Substitutions in an antibody against a universal stress protein

The surface this antibody covers is part helix and part loop. Two stretches of the target each run out of a helix into a loop, together presenting a mixture of acidic, basic and hydrophobic side chains. The target is a universal stress protein containing a UspA domain, from Alteromonadales, and the binder is an antibody Fv. All structures and binding effects described here are computed rather than measured.

Target sequence: MSLKHILMPVDLAFNELVEREVSMALKLLDDDGVIDILFVDDTASHRRMAITAVSDRLTEKHSATELAVQAMFDAIIPKWNRGRCIIRHGAVSDEVVAQAKKSNADAIVMASAKPKFRSYLLGSNAAKIVRHAHCSVFVVR

Starting design: VH: QVQLVQSGAEVKKPGASVKVSCKAFGYTFTSYPIHWVRQAPGQGLEWVGWIDPEKGNTNYAQKFQGRVTMTRDTSISTAYMELSRLRSDDTAVYYCARYVKKYGDFDIWGQGTMVTVSS VL: DIQMTQSPSSVSASVGDRVTIACRASESIVTVLNWYQQRPGKAPQLLIYAASTLQSGVPSRFSGSGSGTDFTLTINSLQPEDFATYYCQQSFKYYTTFGGGTKLEIK

Co-folded model of the target and the binder:
Amino acid sequence: MSLKHILMPVDLAFNELVEREVSMALKLLDDDGVIDILFVDDTASHRRMAITAVSDRLTEKHSATELAVQAMFDAIIPKWNRGRCIIRHGAVSDEVVAQAKKSNADAIVMASAKPKFRSYLLGSNAAKIVRHAHCSVFVVR
Amino acid sequence: QVQLVQSGAEVKKPGASVKVSCKAFGYTFTSYPIHWVRQAPGQGLEWVGWIDPEKGNTNYAQKFQGRVTMTRDTSISTAYMELSRLRSDDTAVYYCARYVKKYGDFDIWGQGTMVTVSS
Amino acid sequence: DIQMTQSPSSVSASVGDRVTIACRASESIVTVLNWYQQRPGKAPQLLIYAASTLQSGVPSRFSGSGSGTDFTLTINSLQPEDFATYYCQQSFKYYTTFGGGTKLEIK
Repeated sequence: MSLKHILMPVDLAFNELVEREVSMALKLLDDDGVIDILFVDDTASHRRMAITAVSDRLTEKHSATELAVQAMFDAIIPKWNRGRCIIRHGAVSDEVVAQAKKSNADAIVMASAKPKFRSYLLGSNAAKIVRHAHCSVFVVR
Repeated sequence: QVQLVQSGAEVKKPGASVKVSCKAFGYTFTSYPIHWVRQAPGQGLEWVGWIDPEKGNTNYAQKFQGRVTMTRDTSISTAYMELSRLRSDDTAVYYCARYVKKYGDFDIWGQGTMVTVSS
Repeated sequence: DIQMTQSPSSVSASVGDRVTIACRASESIVTVLNWYQQRPGKAPQLLIYAASTLQSGVPSRFSGSGSGTDFTLTINSLQPEDFATYYCQQSFKYYTTFGGGTKLEIK
């Protein structure tokens, strides 16, 4: 099985799991393969609060988010393995599964959750992604 | 067998130019970038630049911008590095090396070409 | 640019000793870090790539570790042929940076 295309869901915080995610993705990837990163902007609070009356403010936030996600992409993915830097809006698990299918990703590499006393437990997003993805899912702890 | 074979030693005067060749054997020449690395006597390794043999595009270390030109001839699987306006501190062994993109390693090196710049 | 700092610059050791060489990157390169051995008068040879993966034909007494900015090359049970200069290297961006080298000498 050839892994030419890996989708890696990320958040904007740099942490130890991001480097482990990238390390795993590189080990799995074919030499010519690429890694897409996906940031899902879970702005449920904006959607519940927002009628379109605050669109200028949302536009400024979206521009800052785009710059931050791009900066992360450039910092964590080796230049030769860079695929796409993707931003979606919605529920994290739904958007990850949908993007993996749309992009025909060979695998998803993601973190389970932030460390806690019981770090062995999957977060709700990771569990849903594992359950519903069309491709292999690698969960880094 | 995979190897890179370089041209022979050169002795040059300051102000001259030198052109070093690097011929690839045993693999698809256009599939791997070629990097050039030099080593002055008793010193460490210094990166000069790379060429993509397929497209011919290049990237040079800032120190060598304007003095180095890297080319290739795909019909004979050969890369070239030309360094102009030579100075005595350009005296070094010049290596070509095959670059593996994923981890950026140099898995095959040429034997080196000694370039001596003296009055 | 990403600078690579290698330490020590030299070390004197005996056959059978365990030697550890450090390499530090000025910013994270994840695991995109490679190690080379250079014997006197010879071209460098790839020893370890991807921080910890041994190149084919390299003895198991060599090992690499680390990620992010801090990396280590370890030689267990030093042999006479291991007396050489060792370099770390990165090409995480399109350019390449080498460490300053560590000369391993017989005591």

Binder residues carry the prefix H: for the heavy chain or L: for the light chain, and residues without a prefix belong to the target. Numbering runs sequentially along each chain rather than following an antibody scheme. Each trial is made on the best design so far, the parent, and compared with it.

Trial 1. Q: Is H:Y103L expected to increase the binder's affinity for the target? A: No, a decrease is expected. The substitution replaces a tyrosine in CDR-H3, the third binding loop of the heavy chain, with a smaller side chain that has neither ring nor hydroxyl. Neither the starting design nor the variant can be placed reliably on the target, so contacts cannot explain the decline.

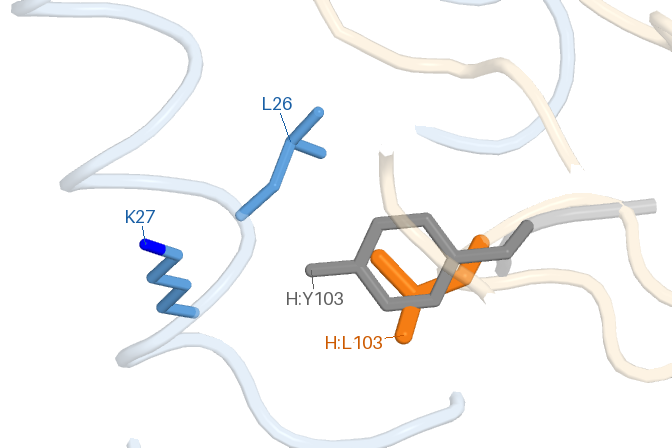
H:Y103L with target residues L26 and K27, coloured as in every close-up: old side chain gray, new one orange, target residues blue. Dashes in these pictures mark polar contacts in a single prediction; a bond that most other predictions lack is treated as absent in the text.

Trial 2. Q: How does predicted affinity change with H:Y103I? A: It falls. Isoleucine is hydrophobic like leucine but branches closer to the backbone. The binding geometry is again uncertain, although the two results together suggest that an aliphatic side chain is a poor stand-in for this tyrosine.

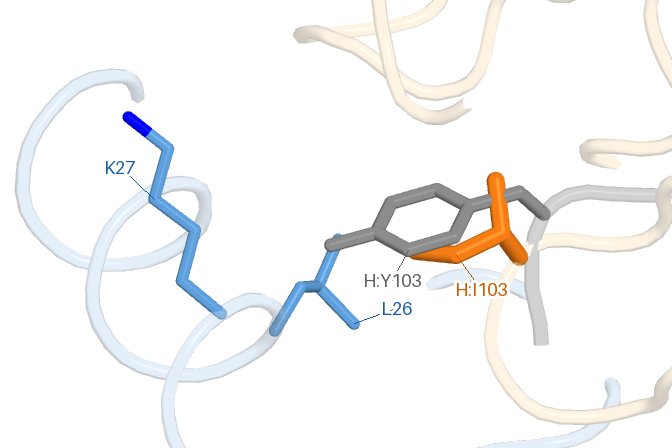
H:Y103I, shown with target residues L26 and K27.

Trial 3. Q: True or false: H:Y103I/L:Y94F would boost predicted affinity? A: False, predicted affinity goes down. The second substitution removes the hydroxyl from a CDR-L3 tyrosine and keeps its ring. There are no dependable contacts to compare, and since H:Y103I is unfavorable alone, the result says little about L:Y94F.

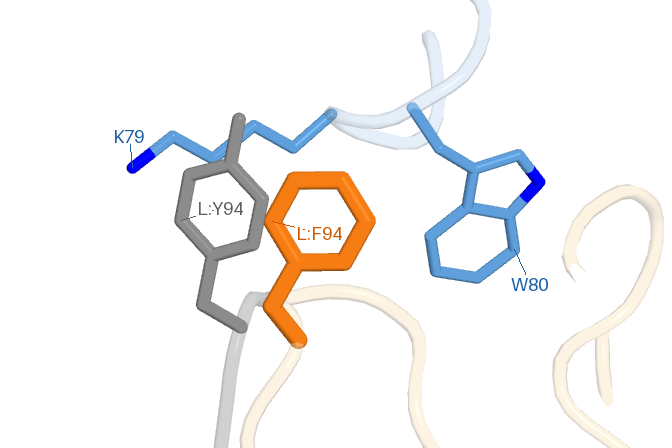
L:Y94F, shown with target residues K79 and W80.

Trial 4. Q: Would the binder hold the target more firmly with H:K101M/L:T31H? A: No, the prediction is a looser hold. Methionine removes a positive charge from CDR-H3 while keeping a long, flexible side chain, and histidine puts a ring in place of a small threonine in CDR-L1. The complex remains poorly defined, and the two effects cannot be separated.

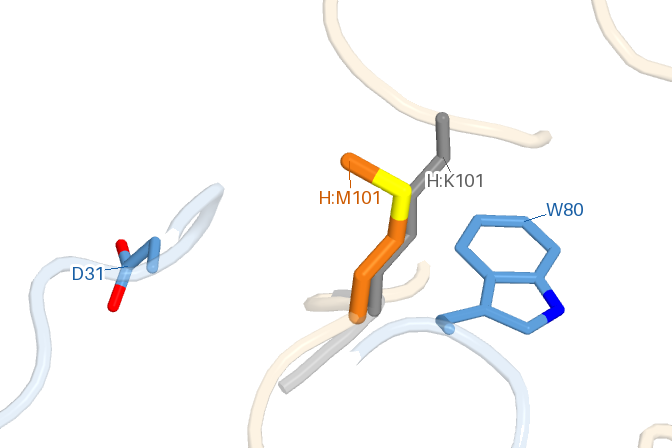
H:K101M, shown with target residues D31 and W80.

Trial 5. Q: Would L:V32Y help or hurt the binder's grip? A: It is predicted to weaken binding. A compact valine in CDR-L1 becomes a much larger aromatic residue. Crowding is one possible cause, but without a trustworthy placement for either design, that is only a guess.

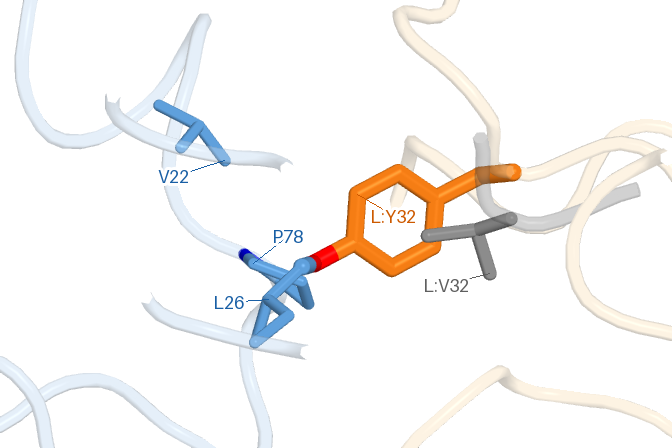
L:V32Y, shown with target residues V22, L26 and P78.

Trial 6. Q: If H:Y103R were adopted, would it be worth keeping? A: No, predicted binding declines with it. Arginine brings length and a positive charge, yet like leucine and isoleucine it falls short of tyrosine. This CDR-H3 position may prefer an aromatic ring, though the models are too uncertain to show why. The starting design is still the parent.

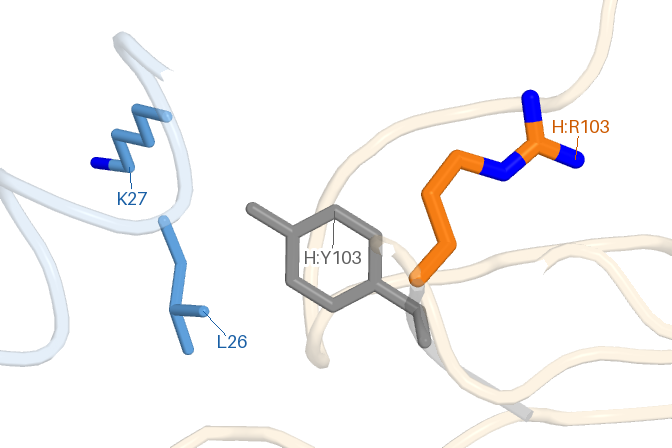
H:Y103R, shown with target residues L26 and K27.

Trial 7. Q: Is H:Y99F expected to increase affinity? A: Yes, a large increase is expected. Removing a single hydroxyl from CDR-H3 takes the design from an uncertain placement to a well-defined complex, in which H:F99 rests against W80, a tryptophan in a target loop.

Phenylalanine offers a nonpolar ring that suits the broad face of tryptophan. The tyrosine's hydroxyl may crowd this spot or be buried without a hydrogen-bond partner, though its own contacts are unknown. The H:Y99F variant becomes the parent.

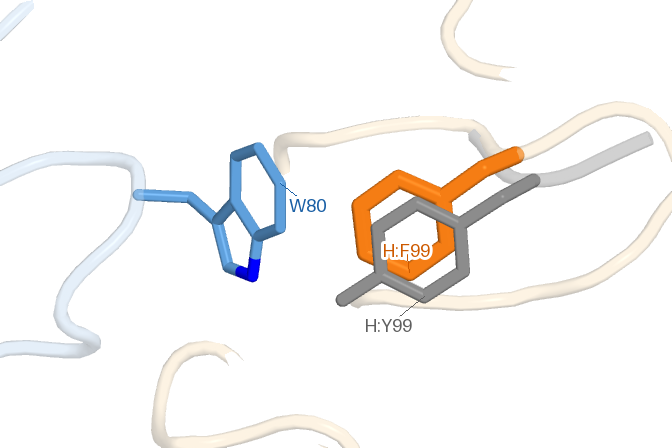
H:Y99F, shown with target residue W80.

Trial 8. Q: What happens to predicted affinity with H:F99W/L:T31A? A: It falls sharply. H:W99 still lies against W80, and L:A31 grazes S23 just as the threonine does. The differences appear elsewhere. H:W50 loses its contact with W80, and L:K93 loses a hydrogen bond to the backbone of D74. In exchange, H:K102 gains a backbone hydrogen bond to W80, L:S91 meets W80, and L:K93 is no longer close to the similarly charged R82.

A plausible reading is that the larger ring disturbs the packing around W80, which would fit phenylalanine also outperforming tyrosine. However, L:T31A may share the blame. The parent keeps H:F99.

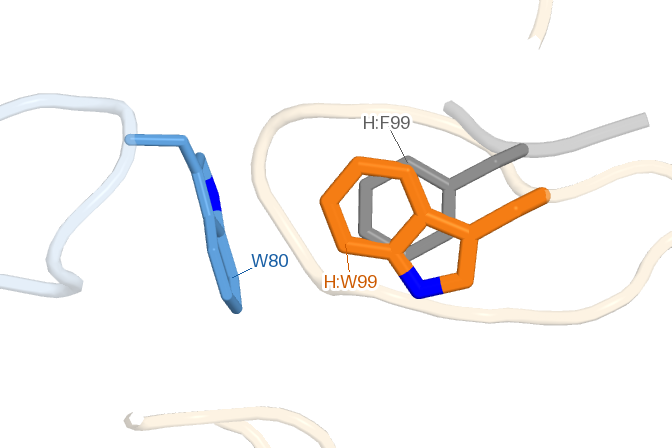
H:F99W, shown with target residue W80.

Trial 9. Q: True or false: L:V30L/L:Y94L would boost affinity? A: False, computed affinity drops. Both leucines keep the partners of the residues they replace: E19 and V22 on a target helix for L:L30 in CDR-L1, and K79 and W80 for L:L94 in CDR-L3. Nearby, L:S28 loses its hydrogen bond to E19, while H:K102 gains packing against K27 and a hydrogen bond to its backbone. The longer L:L30 may nudge CDR-L1 out of position, or L:L94 may cover the target loop less well than a ring does. Neither is carried forward.

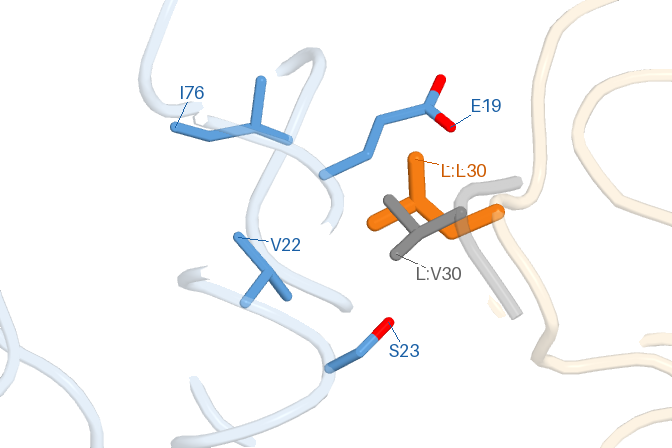
L:V30L, shown with target residues E19, V22, S23 and I76.

Trial 10. Q: With L:K93M/L:Y94E, would the binder hold on more firmly? A: No, it is predicted to hold about as firmly as before. In the parent, L:K93 hydrogen-bonds to the backbone of D74 and uses its own backbone to bond to W80, but it also puts a positive charge near R82. Methionine gives up both bonds and the charge, and only brushes K79, W80 and R82. Next door, glutamate makes just glancing contact with K79 and W80, where tyrosine packs against them. L:V32 picks up a contact with P78.

Relief from charge repulsion may offset the lost bonds and packing, though the pair does not isolate either effect. The parent is unchanged.

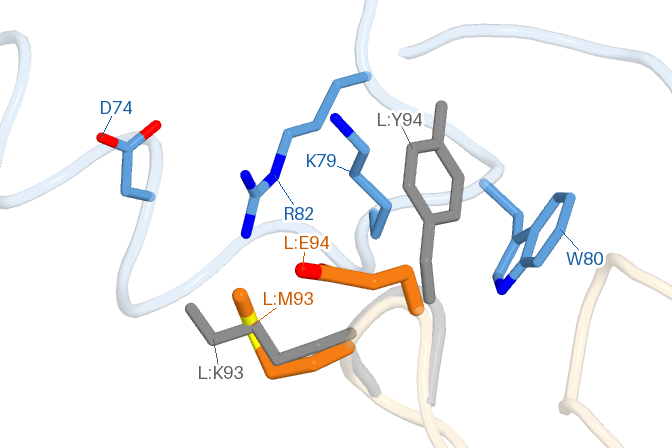
L:K93M/L:Y94E, shown with target residues D74, K79, W80 and R82.

Trial 11. Q: Would H:K101N help or hurt the grip on the target? A: It is predicted to weaken binding greatly. The parent's CDR-H3 lysine lies against W80, whereas the asparagine variant has no reliable binding geometry. Lysine carries a long hydrocarbon stem beneath its charged tip, and both can interact favorably with an aromatic ring. Short, neutral asparagine probably replaces neither. The decline with methionine in trial 4 is compatible with a role for the charge, although that trial includes a second substitution. Lysine stays.

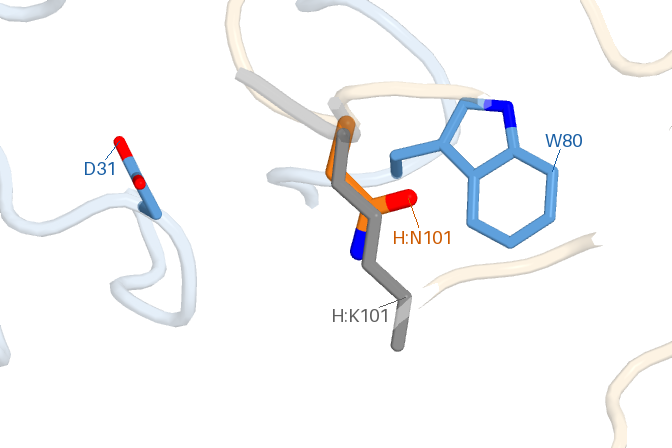
H:K101N, shown with target residues D31 and W80.

Trial 12. Q: Would L:F92L be worth keeping for binding purposes? A: No, predicted binding declines steeply. In CDR-L3, L:F92 spans A75, I76, I77 and P78, where a target helix gives way to a loop, and its backbone hydrogen-bonds to the backbone of K79. With leucine, the binder can no longer be placed with confidence. Because both side chains are hydrophobic, the size and flat shape of the ring are probably what matter, perhaps also by holding the two backbones in line. The parent retains phenylalanine.

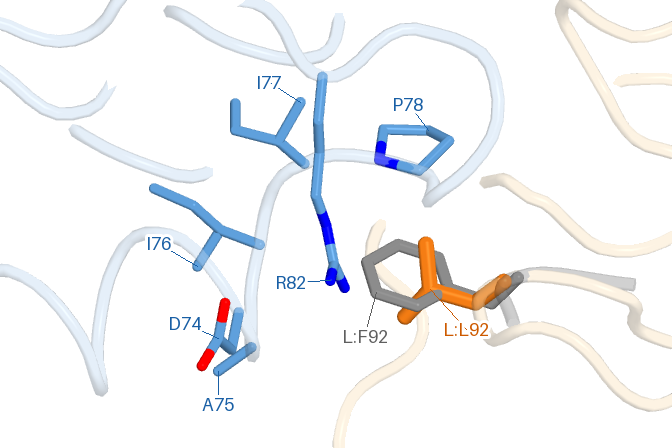
L:F92L, shown with target residues D74 through P78 and R82.

Trial 13. Q: Is H:G104K/L:K93E expected to increase affinity? A: Yes, an increase is expected. H:G104 in CDR-H3 has no consistent contact with the target, while lysine reaches across P78 and W80 and hydrogen-bonds to N81. In CDR-L3, L:E93 keeps the backbone hydrogen bond to W80, loses the bond to D74, and removes the positive charge beside R82.

Other CDR-H3 contacts shift as well. H:K101 leaves W80 to lie against D31 and form a salt bridge with D32, H:K102 trades a hydrogen bond to the backbone of L26 for one to that of K27, and H:Y103 loses contact with L26. The added reach and the better charge match are both plausible contributors, but neither is tested alone. Both substitutions pass into the new parent.

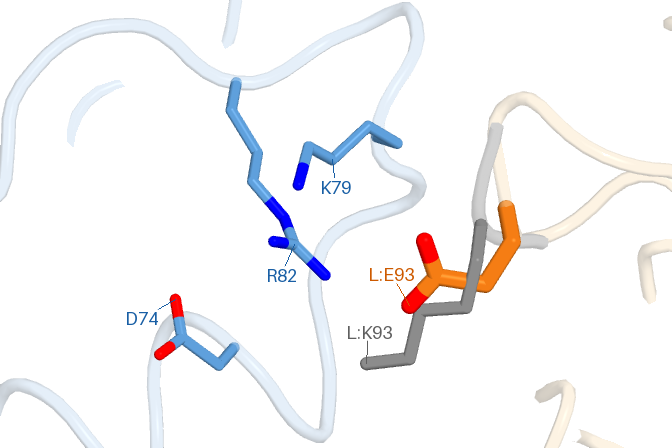
L:K93E, shown with target residues D74, K79 and R82.

Trial 14. Q: How does predicted affinity respond to H:P33L? A: It rises. Proline and leucine at this CDR-H1 position both touch W80. Around them, H:K101 regains its contact with W80, L:V30 extends its packing to S23, and L:T31 forms a hydrogen bond to S23, while L:V32 loses contact with P78. The larger, more flexible leucine may fit the tryptophan better and let the Fv settle a little differently against the helix. This substitution is kept.

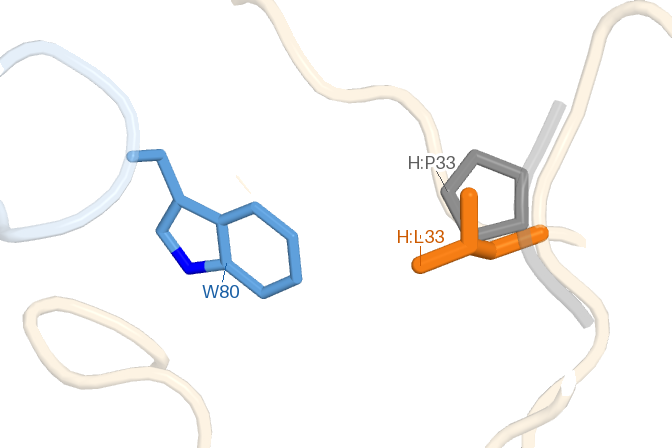
H:P33L, shown with target residue W80.

The best design of the series carries H:P33L/H:Y99F/H:G104K/L:K93E. Its predicted binding is far better than that of the starting design, and its interface is modelled with confidence.

Final design: VH: QVQLVQSGAEVKKPGASVKVSCKAFGYTFTSYLIHWVRQAPGQGLEWVGWIDPEKGNTNYAQKFQGRVTMTRDTSISTAYMELSRLRSDDTAVYYCARFVKKYKDFDIWGQGTMVTVSS VL: DIQMTQSPSSVSASVGDRVTIACRASESIVTVLNWYQQRPGKAPQLLIYAASTLQSGVPSRFSGSGSGTDFTLTINSLQPEDFATYYCQQSFEYYTTFGGGTKLEIK

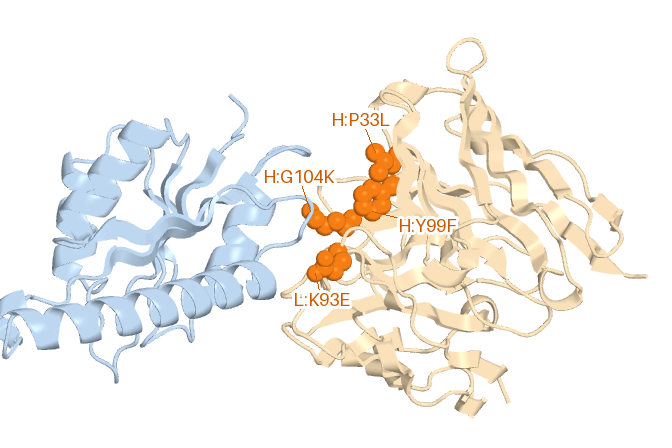
The whole final complex, with the target pale blue, the binder pale orange and side chains that differ from the start as orange spheres.

What does this target want from a binder? Above all, the predictions favor a close-fitting enclosure for W80. In the final design, that comes from the rings of H:W50, H:F99 and L:Y94, the aliphatic H:L33, and the long side chains of H:K101 and H:K104, with backbone hydrogen bonds from L:S91 and L:E93. Beside it, they favor a flat aromatic ring at L:F92, covering A75 through P78 while its backbone pairs with K79.

Around this core, the favored design matches the target's charges and polar groups. H:K101 forms a salt bridge with D32, and L:E93 forms one with R82. H:K104 hydrogen-bonds to N81, and H:K102 to the backbone of L26, K27 and L29. Small CDR-L1 residues line the helix, with L:S28 bonding to E19, L:T31 bonding to S23, and L:V30 resting against E19, V22 and S23.

The predictions argue against tyrosine in place of H:F99, asparagine in place of H:K101, leucine in place of L:F92 and, at least in the starting design, against L:V32Y or swapping H:Y103 for leucine, isoleucine or arginine. More tentatively, because the evidence comes from paired substitutions, they also discourage enlarging H:F99 to tryptophan and placing a positive charge beside R82.